The surface covered by this minibinder lay at the C-terminal end of a bacterial UmuC domain-containing protein: the last helix and the tail after it, together with a neighboring strand and a nearby helix.

Target sequence: MFALIDCNNFYASCERVFQPHLNGKPLVILSNNDGCVIARSNEAKSLGIPMGAPAFKYKEIFQKNNVQIFSSNFTLYGDMSNRVMSIIARHVPEVEIYSIDEAFIKFSGFSEDEANKKCKEIINTVLKWTGIPVSIGLASTKSLAKVANRIAKKKLS

Starting design, a 67-residue minibinder: MGVSKEELLEMIEAAGSGEWERLRREQYEFWKERLGEEFERELGDLFKTPEETRAFLEVVLKAIERQ

Predicted complex (target, then binder):
């Protein structure tokens, strides 16, 4: 059994961890002070702000909708990634860090029920200790786990 | 995603039939649009054989049934 775990809207989630007044607000992260959107909260996605959007072209939308704008803070994101990955590594036999916000888990010797239970524990533990929401897709192959993770993030009807 | 349970069951049946090769490209494009283009590699692998396609569709079916 393989799982893919990834952090939901990772950069935006990191910015909210210590600023709870940002919960529920549209949030964008720019590549630099005046660059392009590199991350969006779900609220910002709902406003139609696309990934890669040049900030200057969307200035009126940002102002009209009170979008919270951050320059990227990769020191923060790296620190939070290390915290999340450390928690995951403590709870599973094998982890492969795939990116700053994604990891694959191999559940050698686990039944499907045992792997599901462990995944639920990891989601809850990561959220409790870091404030970072994560999604997990569990399947027989890495490709299917990646698909399962995408589906877990979306409503399918 | 805009797929009904009925549509999904039809795709699963097609994956197990002599029509799979004929419908493979159309179903691949259907899922690429819904999952996103970043999934092209994974979808390419999943649509190589009827067995892999069925396994993928069953993952989707389970997800729909849990909603």
């Amino acid at each position: 059994m393989f799982a893919l775990i990834d952090c939901n809207n990772f950069y935006a989630s990191c910015e909210r961890v210590f600023q709870p007044h940002l919960n529920g607000k549209p949030l964008v992260i720019l590549s630099n002070n005046d660059g392009c959107v590199i991350a969006r909260s779900n609220e910002a996605k709902s406003l139609g702000i696309p990934m890669g959007a040049p900030a200057f072209k969307y200035k009126e939308i940002f102002q009209k909708n009170n979008v919270q704008i951050f320059s990227s803070n990769f020191t923060l994101y790296g620190d939070m990634s290390n915290r999340v990955m450390s928690i995951i590594a403590r709870h599973v036999p094998e982890v492969e860090i795939y990116s700053i916000d994604e990891a694959f888990i191999k559940f050698s010797g686990f039944s499907e029920d045992e792997a599901n239970k462990k995944c639920k524990e990891i989601i809850n533990t990561v959220l409790k200790w870091t404030g970072i929401p994560v999604s997990i897709g569990l399947a027989s192959t890495k490709s299917l786990a990646k698909v399962a993770n995408r589906i877990a993030k979306k409503k399918l009807s | 995603m805009g797929v009904s349970k009925e549509e999904l069951l039809e795709m699963i049946e097609a994956a197990g039939s002599g029509e799979w090769e004929r419908l493979r490209r159309e179903q691949y494009e259907f899922w690429k649009e819904r999952l996103g283009e970043e999934f092209e590699r994974e979808l390419g692998d999943l649509f190589k054989t009827p067995e892999e396609t069925r396994a993928f569709l069953e993952v989707v079916l389970k997800a729909i049934e849990r909603q």

All structures and binding outcomes here came from computed models of the interface, not from experiments. The starting design could not be placed on the target with confidence. Every mutation was in the binder, and every residue mentioned with a number above 100 belongs to the target.

## Ala63 to Thr

Taken on its own, Ala63 to Thr appeared to favor predicted binding greatly. The binder now had a defined position, with Thr63, on its fourth helix, resting against the target's Ala148, Ile151 and Ala152. The branched side chain probably filled space over the small alanines that a lone methyl could not. This mutant became the working design.

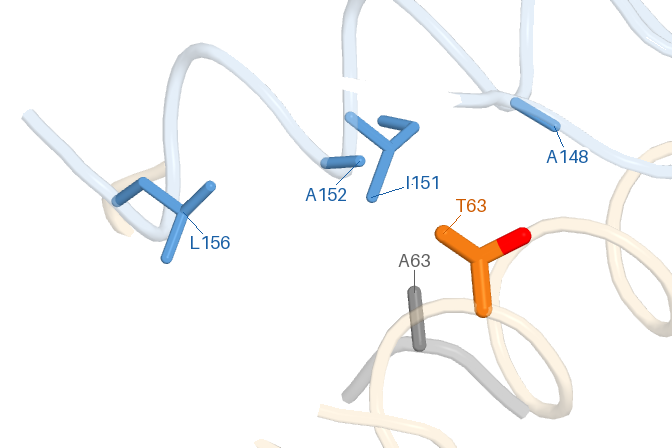
Ala63 to Thr, with the old side chain in gray, the new one in orange and the target's Ala148, Ile151, Ala152 and Leu156 in blue. In every panel, a dashed line is a polar contact in that particular model; the text goes by what most predictions agree on, which may be fewer bonds.

## Positions 38, 46 and 60

With Glu38 to Tyr, Leu46 to Gln and Val60 to Ile, predicted binding suffered badly, and the binder's placement became uncertain. Loop residue Glu38 had formed a salt bridge with the target's Arg150, while Leu46 had lain against Leu144 and Val60 against Ile151. Losing the charge or making a nonpolar contact polar could each have hurt, but no one mutation could be blamed.

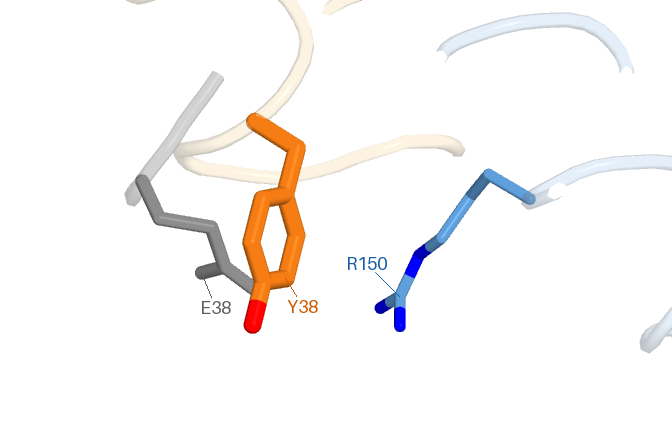
Glu38 to Tyr, with the target's Arg150.

## Glu42 to Asn

My reading of the models was that Glu42 to Asn weakened binding. Glu42, on the third helix, had paired with the target's Lys146, whereas the shorter, neutral Asn found no lasting partner. The binder's Gln67 also left Lys155. The lost charge pair was the likeliest cause.

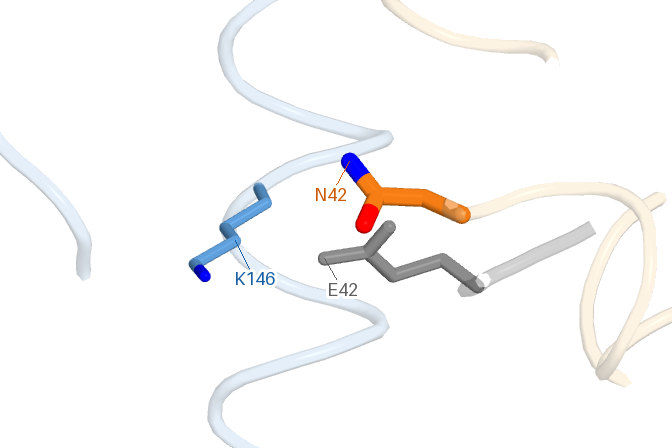
Glu42 to Asn, with the target's Lys146.

## Positions 46 and 59

When Leu46 to Tyr and Val59 to Leu entered the working design, predicted binding weakened. Tyr46 still met the target's Leu144, and Leu59 kept Leu144 and Ala148 but lost Ala139. The binder's Glu38 and Leu43 gained packing, while Phe39 came away from Lys146 and Val147, and Met1 from Ile151. The larger side chains may have shifted how the helices sat.

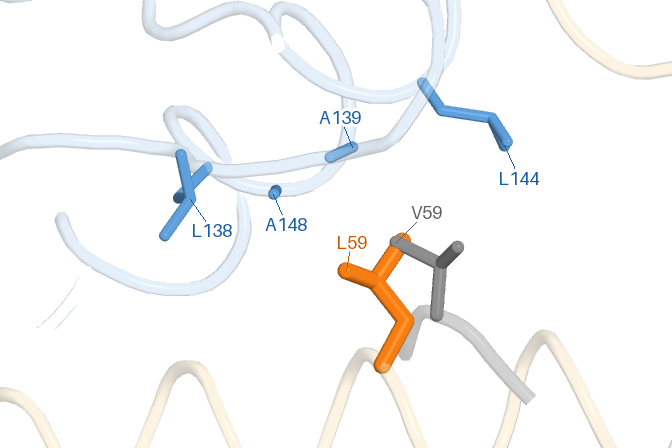
Val59 to Leu, with the target's Leu138, Ala139, Leu144 and Ala148.

## Positions 44, 52, 59 and 62

With Gly44 to His, Glu52 to Ala, Val59 to Ala and Lys62 to Glu, the modelled complex seemed far more loosely bound, with no reliable arrangement. Positions 44 and 52 had held no regular contacts. Ala59, however, offered less bulk to the nonpolar patch Val59 had covered, and Glu62 put an acid where Lys62 had paired with the target's Glu112. Either was a plausible cause.

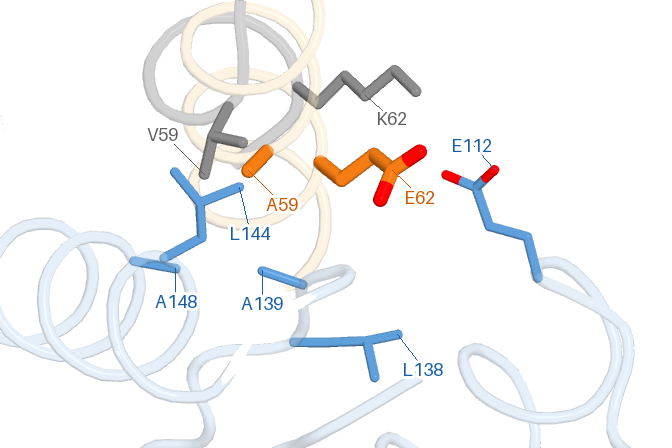
Val59 to Ala and Lys62 to Glu, with the target's Glu112, Leu138, Ala139, Leu144 and Ala148.

## Ile64 to Asp

Taken alone, the Ile64 to Asp mutant was predicted to bind far less tightly than the working design, and could not be placed reliably. Ile64 had made a backbone hydrogen bond to the target's Lys155. Asp could in principle do the same, so the cause may have been the loss of nonpolar bulk or a destabilized end of the fourth helix.

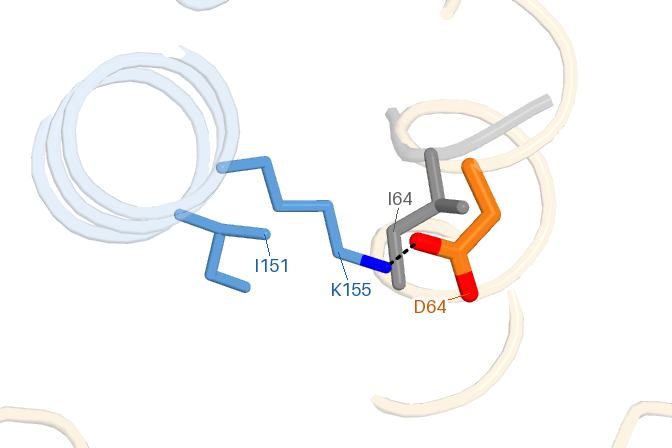
Ile64 to Asp, with the target's Ile151 and Lys155.

## Thr63 to Val

On its own, Thr63 to Val appeared to disfavor binding in the model. The similarly shaped Val still touched the target's Ala148, Ile151 and Ala152, but the binder's Arg66 lost its packing and hydrogen bond with Leu138. The Thr hydroxyl may have helped set the local helix geometry, though it had no evident hydrogen bond to the target.

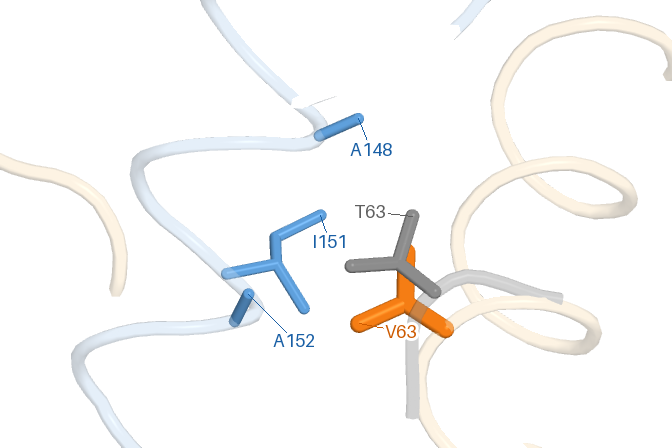
Thr63 to Val, with the target's Ala148, Ile151 and Ala152.

## Positions 22, 45, 46 and 60

As for Arg22 to Glu, Asp45 to Gly, Leu46 to Tyr and Val60 to Leu, predicted binding fell sharply, leaving no trustworthy model of the complex. Only Leu46 and Val60 had been in steady contact, with the target's Leu144 and Ile151. Tyr46 had earlier been compatible with a defined complex, so crowding at 60 or a third helix loosened by glycine may have contributed.

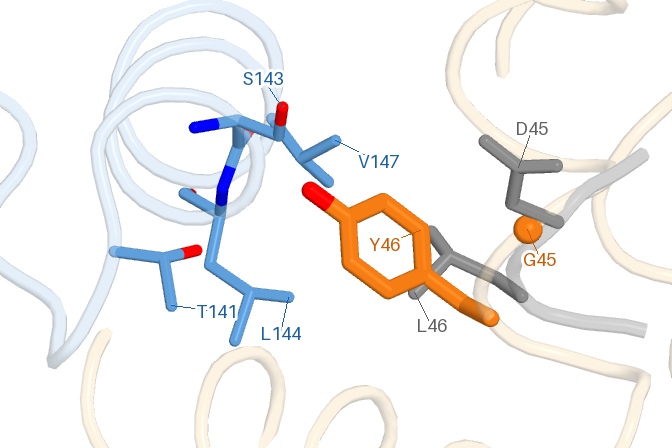
Leu46 to Tyr and Asp45 to Gly, with the target's Thr141, Ser143, Leu144 and Val147.

## Positions 10 and 63

My guess from the predictions was that Glu10 to Arg with Thr63 to Val weakened binding. Position 10, on the first helix, stayed clear of the target. Val63 again kept its packing while Arg66 lost Leu138, so Val63 seemed sufficient to explain the result.

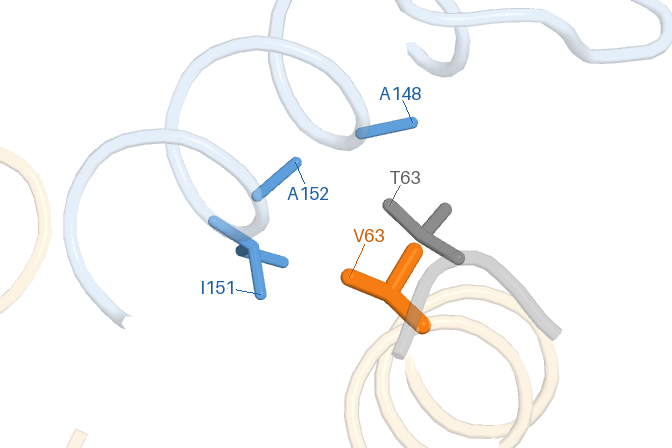
Thr63 to Val, with the target's Ala148, Ile151 and Ala152.

## Positions 62, 64 and 66

When Lys62 to Glu, Ile64 to Leu and Arg66 to Glu were introduced, predicted binding was greatly weakened and the binder's position became doubtful. Lys62 and Arg66 had both formed salt bridges with the target's Glu112, and Arg66 had also engaged Asn116 and Leu138. Acids here probably repelled Glu112, although the part played by Leu64 could not be separated.

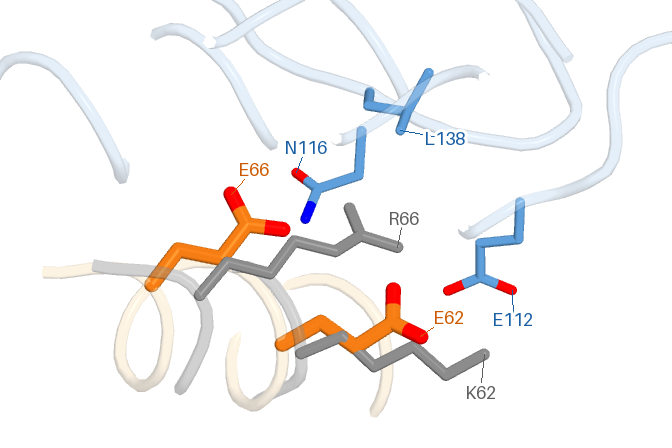
Arg66 to Glu and Lys62 to Glu, laid onto the earlier design's pose, with the target's Glu112, Asn116 and Leu138.

## Positions 38 and 57

With Glu38 to Asp and Leu57 to Phe, the predicted complex seemed more tightly bound. Asp38 kept the salt bridge to the target's Arg150, and position 57 remained outside the interface. The binder's Ala55 gained Leu144, Val59 gained Val147 and Met1 gained Leu156, while Thr63 lost Ala152 and Gln67 lost Lys155. Either the shorter acid or the larger ring could have reseated the binder. Both mutations were carried forward.

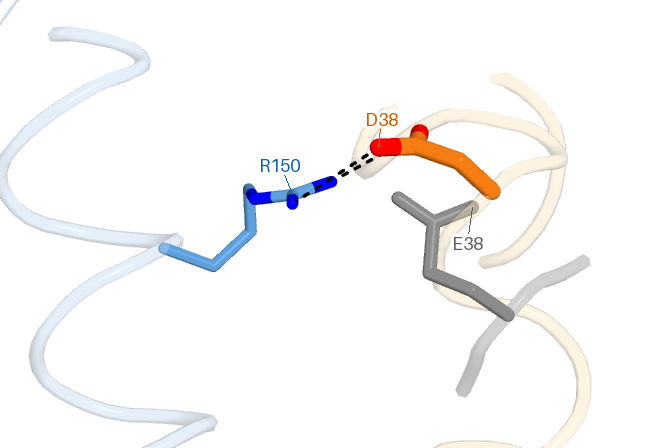
Glu38 to Asp, with the target's Arg150.

## Thr53 to Arg

Taken alone, the Thr53 to Arg mutant was expected to bind much less tightly than the working design. Neither residue at this fourth-helix position held on to the target. The binder's Phe39 lost Lys146, Val147 and Arg150, while Leu43 gained Ser143 and Val147, and Thr63 regained Ala152. The effect looked indirect, and the contacts did not explain its origin.

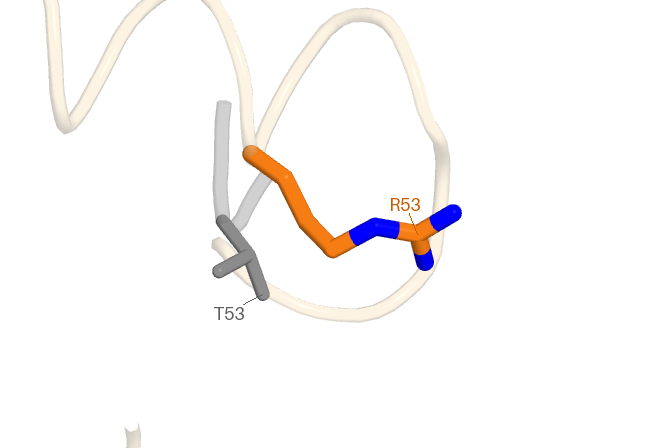
Thr53 to Arg, with no target residue close enough to be drawn.

## Arg41 to Lys

By itself, Arg41 to Lys appeared neutral for predicted binding. The mutation preserved the charge at a third-helix position with no persistent target contact before or after. The working design kept Arg41.

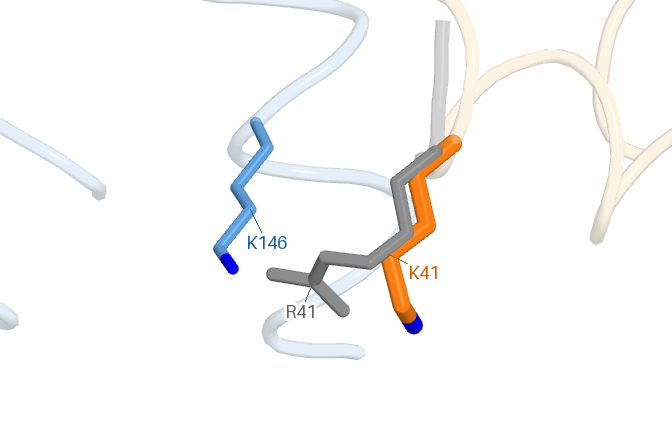
Arg41 to Lys, with the target's Lys146.

## Asp38 to Asn

On the matter of Asp38 to Asn, predicted binding suffered. The salt bridge to the target's Arg150 disappeared, as did the packing of Ala55 on Leu144 and Val59 on Val147, though Thr63 recovered Ala152. Since Asn is nearly the same size as Asp, the negative charge was probably what mattered.

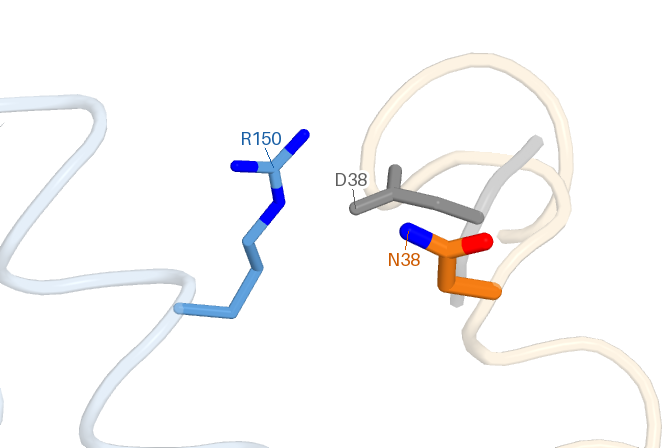
Asp38 to Asn, with the target's Arg150.

## Positions 18, 25, 35 and 43

I took from the models that Gly18 to Pro, Arg25 to Pro, Leu35 to Ile and Leu43 to Phe together strengthened binding. Neither proline engaged the target. Ile35, on the second helix, stayed against Arg150 but left Ile151, and its backbone hydrogen bond moved from Arg150 to Lys154. Unlike Leu43, Phe43 lay across Lys146, Val147 and Arg150, taking over from the binder's Phe39. Glu42 also paired with Arg150, and Thr63 regained Ala152.

An aromatic ring plausibly suited this patch of valine and long side-chain stems, but its contribution was not isolated. All four mutations joined the working design.

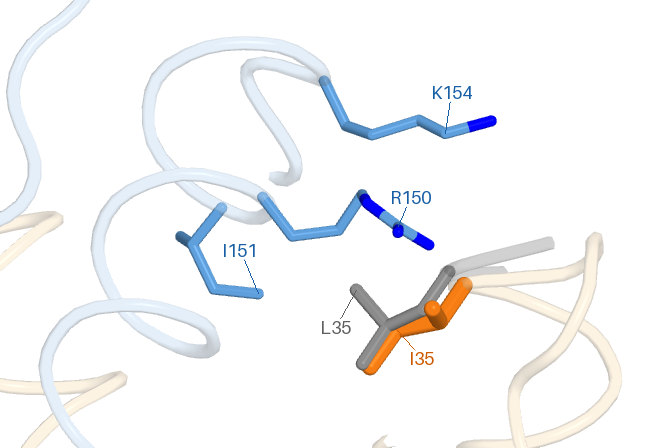
Leu35 to Ile, with the target's Arg150, Ile151 and Lys154.

## Positions 52, 53 and 60

When Glu52 to Leu, Thr53 to Arg and Val60 to Ala were added, predicted binding improved. Positions 52 and 53 stayed off the target, and Ala60 only grazed Ile151. The binder's Trp31 now met Ile151, perhaps using the freed room, while Arg34 reached Leu156 and the Ile35 backbone bond returned from Lys154 to Arg150. Arg53 had been costly alone in an earlier design, so its effect seemed to depend on context. All three mutations were kept.

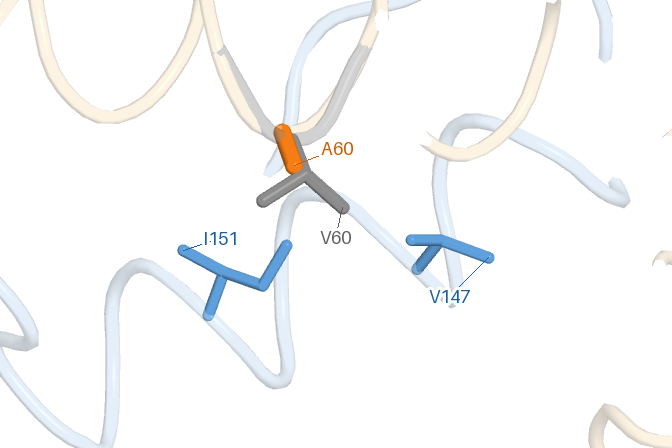
Val60 to Ala, with the target's Val147 and Ile151.

## Asp38 to Trp

With Asp38 to Trp, the modelled complex seemed much more loosely bound. Trp38 traded the salt bridge for packing against the target's Lys146, Val147 and Arg150. The binder's Trp31 and Leu46 gained contacts, but Ile35 lost its bond to Arg150 and its packing on Ile151 and Lys154. The ring apparently disturbed its neighbors without making up for the missing charge.

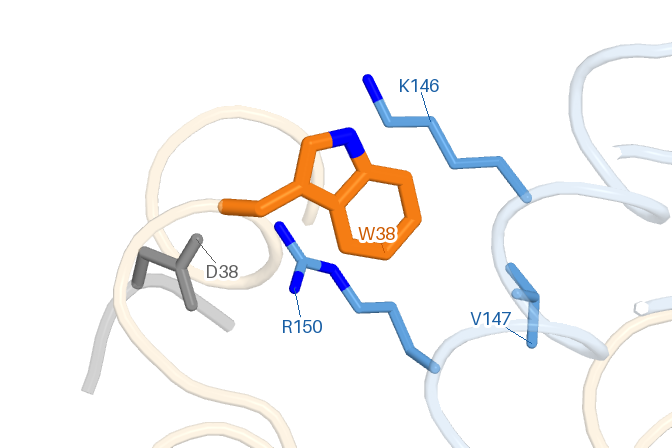
Asp38 to Trp, with the target's Lys146, Val147 and Arg150.

## Positions 55, 56, 62 and 67

The mutant combining Ala55 to Val, Phe56 to Met, Lys62 to Arg and Gln67 to Asn was predicted to bind far less tightly, with no dependable placement. The original residues had contacted the target's Leu144, Val147, Glu112 and Ser157, respectively. Each swap was chemically mild, but together they may have spoiled the fit along the fourth helix and the end of the chain.

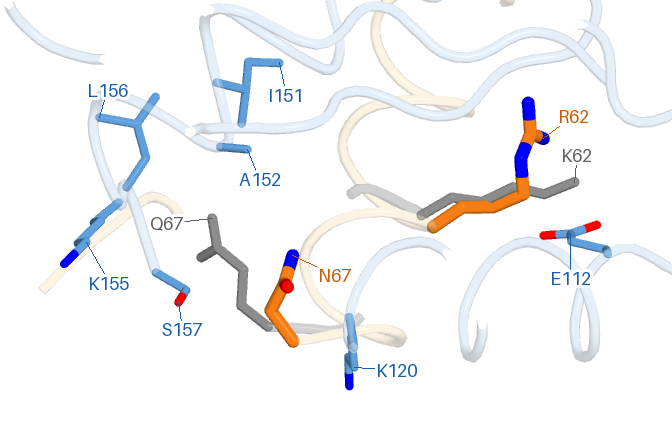
Gln67 to Asn and Lys62 to Arg, laid onto the earlier design's pose, with target residues including Glu112, Lys155, Leu156 and Ser157.

## What the target favored

The best design was the mutant that added Leu52, Arg53 and Ala60 to the earlier gains. It had a confidently modelled interface and far better predicted binding than the start.

Final design: MGVSKEELLEMIEAAGSPEWERLRPEQYEFWKERIGEDFEREFGDLFKTPELRRAFFEVALKTIERQ

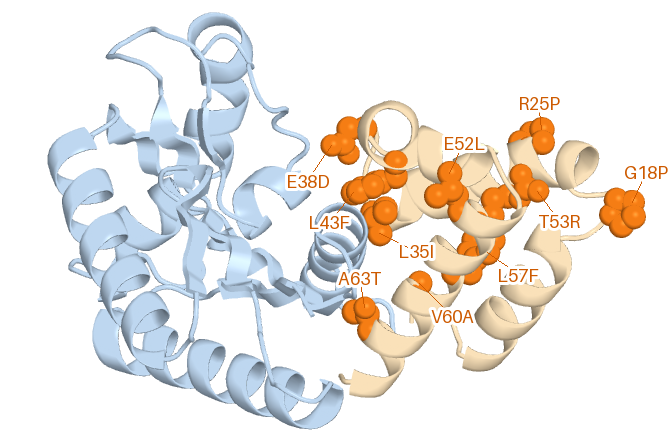
The whole final complex, with the target in pale blue, the binder in pale orange and side chains that differ from the start as orange spheres.

The predictions favored a close fit over the target's nonpolar stretch from Leu144 to Ala152. The binder's fourth helix supplied Ala55, Phe56, Val59 and Thr63, with Thr preferred to both Ala and Val at 63. Trp31 and Ile35 covered Ile151, and Phe43 lay over Val147, helped perhaps by a small residue at 60. At the target's tail, the binder's Val3 and Arg34 met Leu156, while Ile64 and Gln67 met Ser157.

Around this core, the models favored complementary charges: an acid at binder position 38 for Arg150, an acid at 42 near Lys146 and Arg150, and Lys62 and Arg66 for Glu112, with Arg66 also holding Leu138. They argued against neutral residues at 38 or 42 and against Asp at 64. Acids at 62 or 66, resizing Val59 and enlarging position 60 also looked unfavorable, though these were tested only alongside other mutations.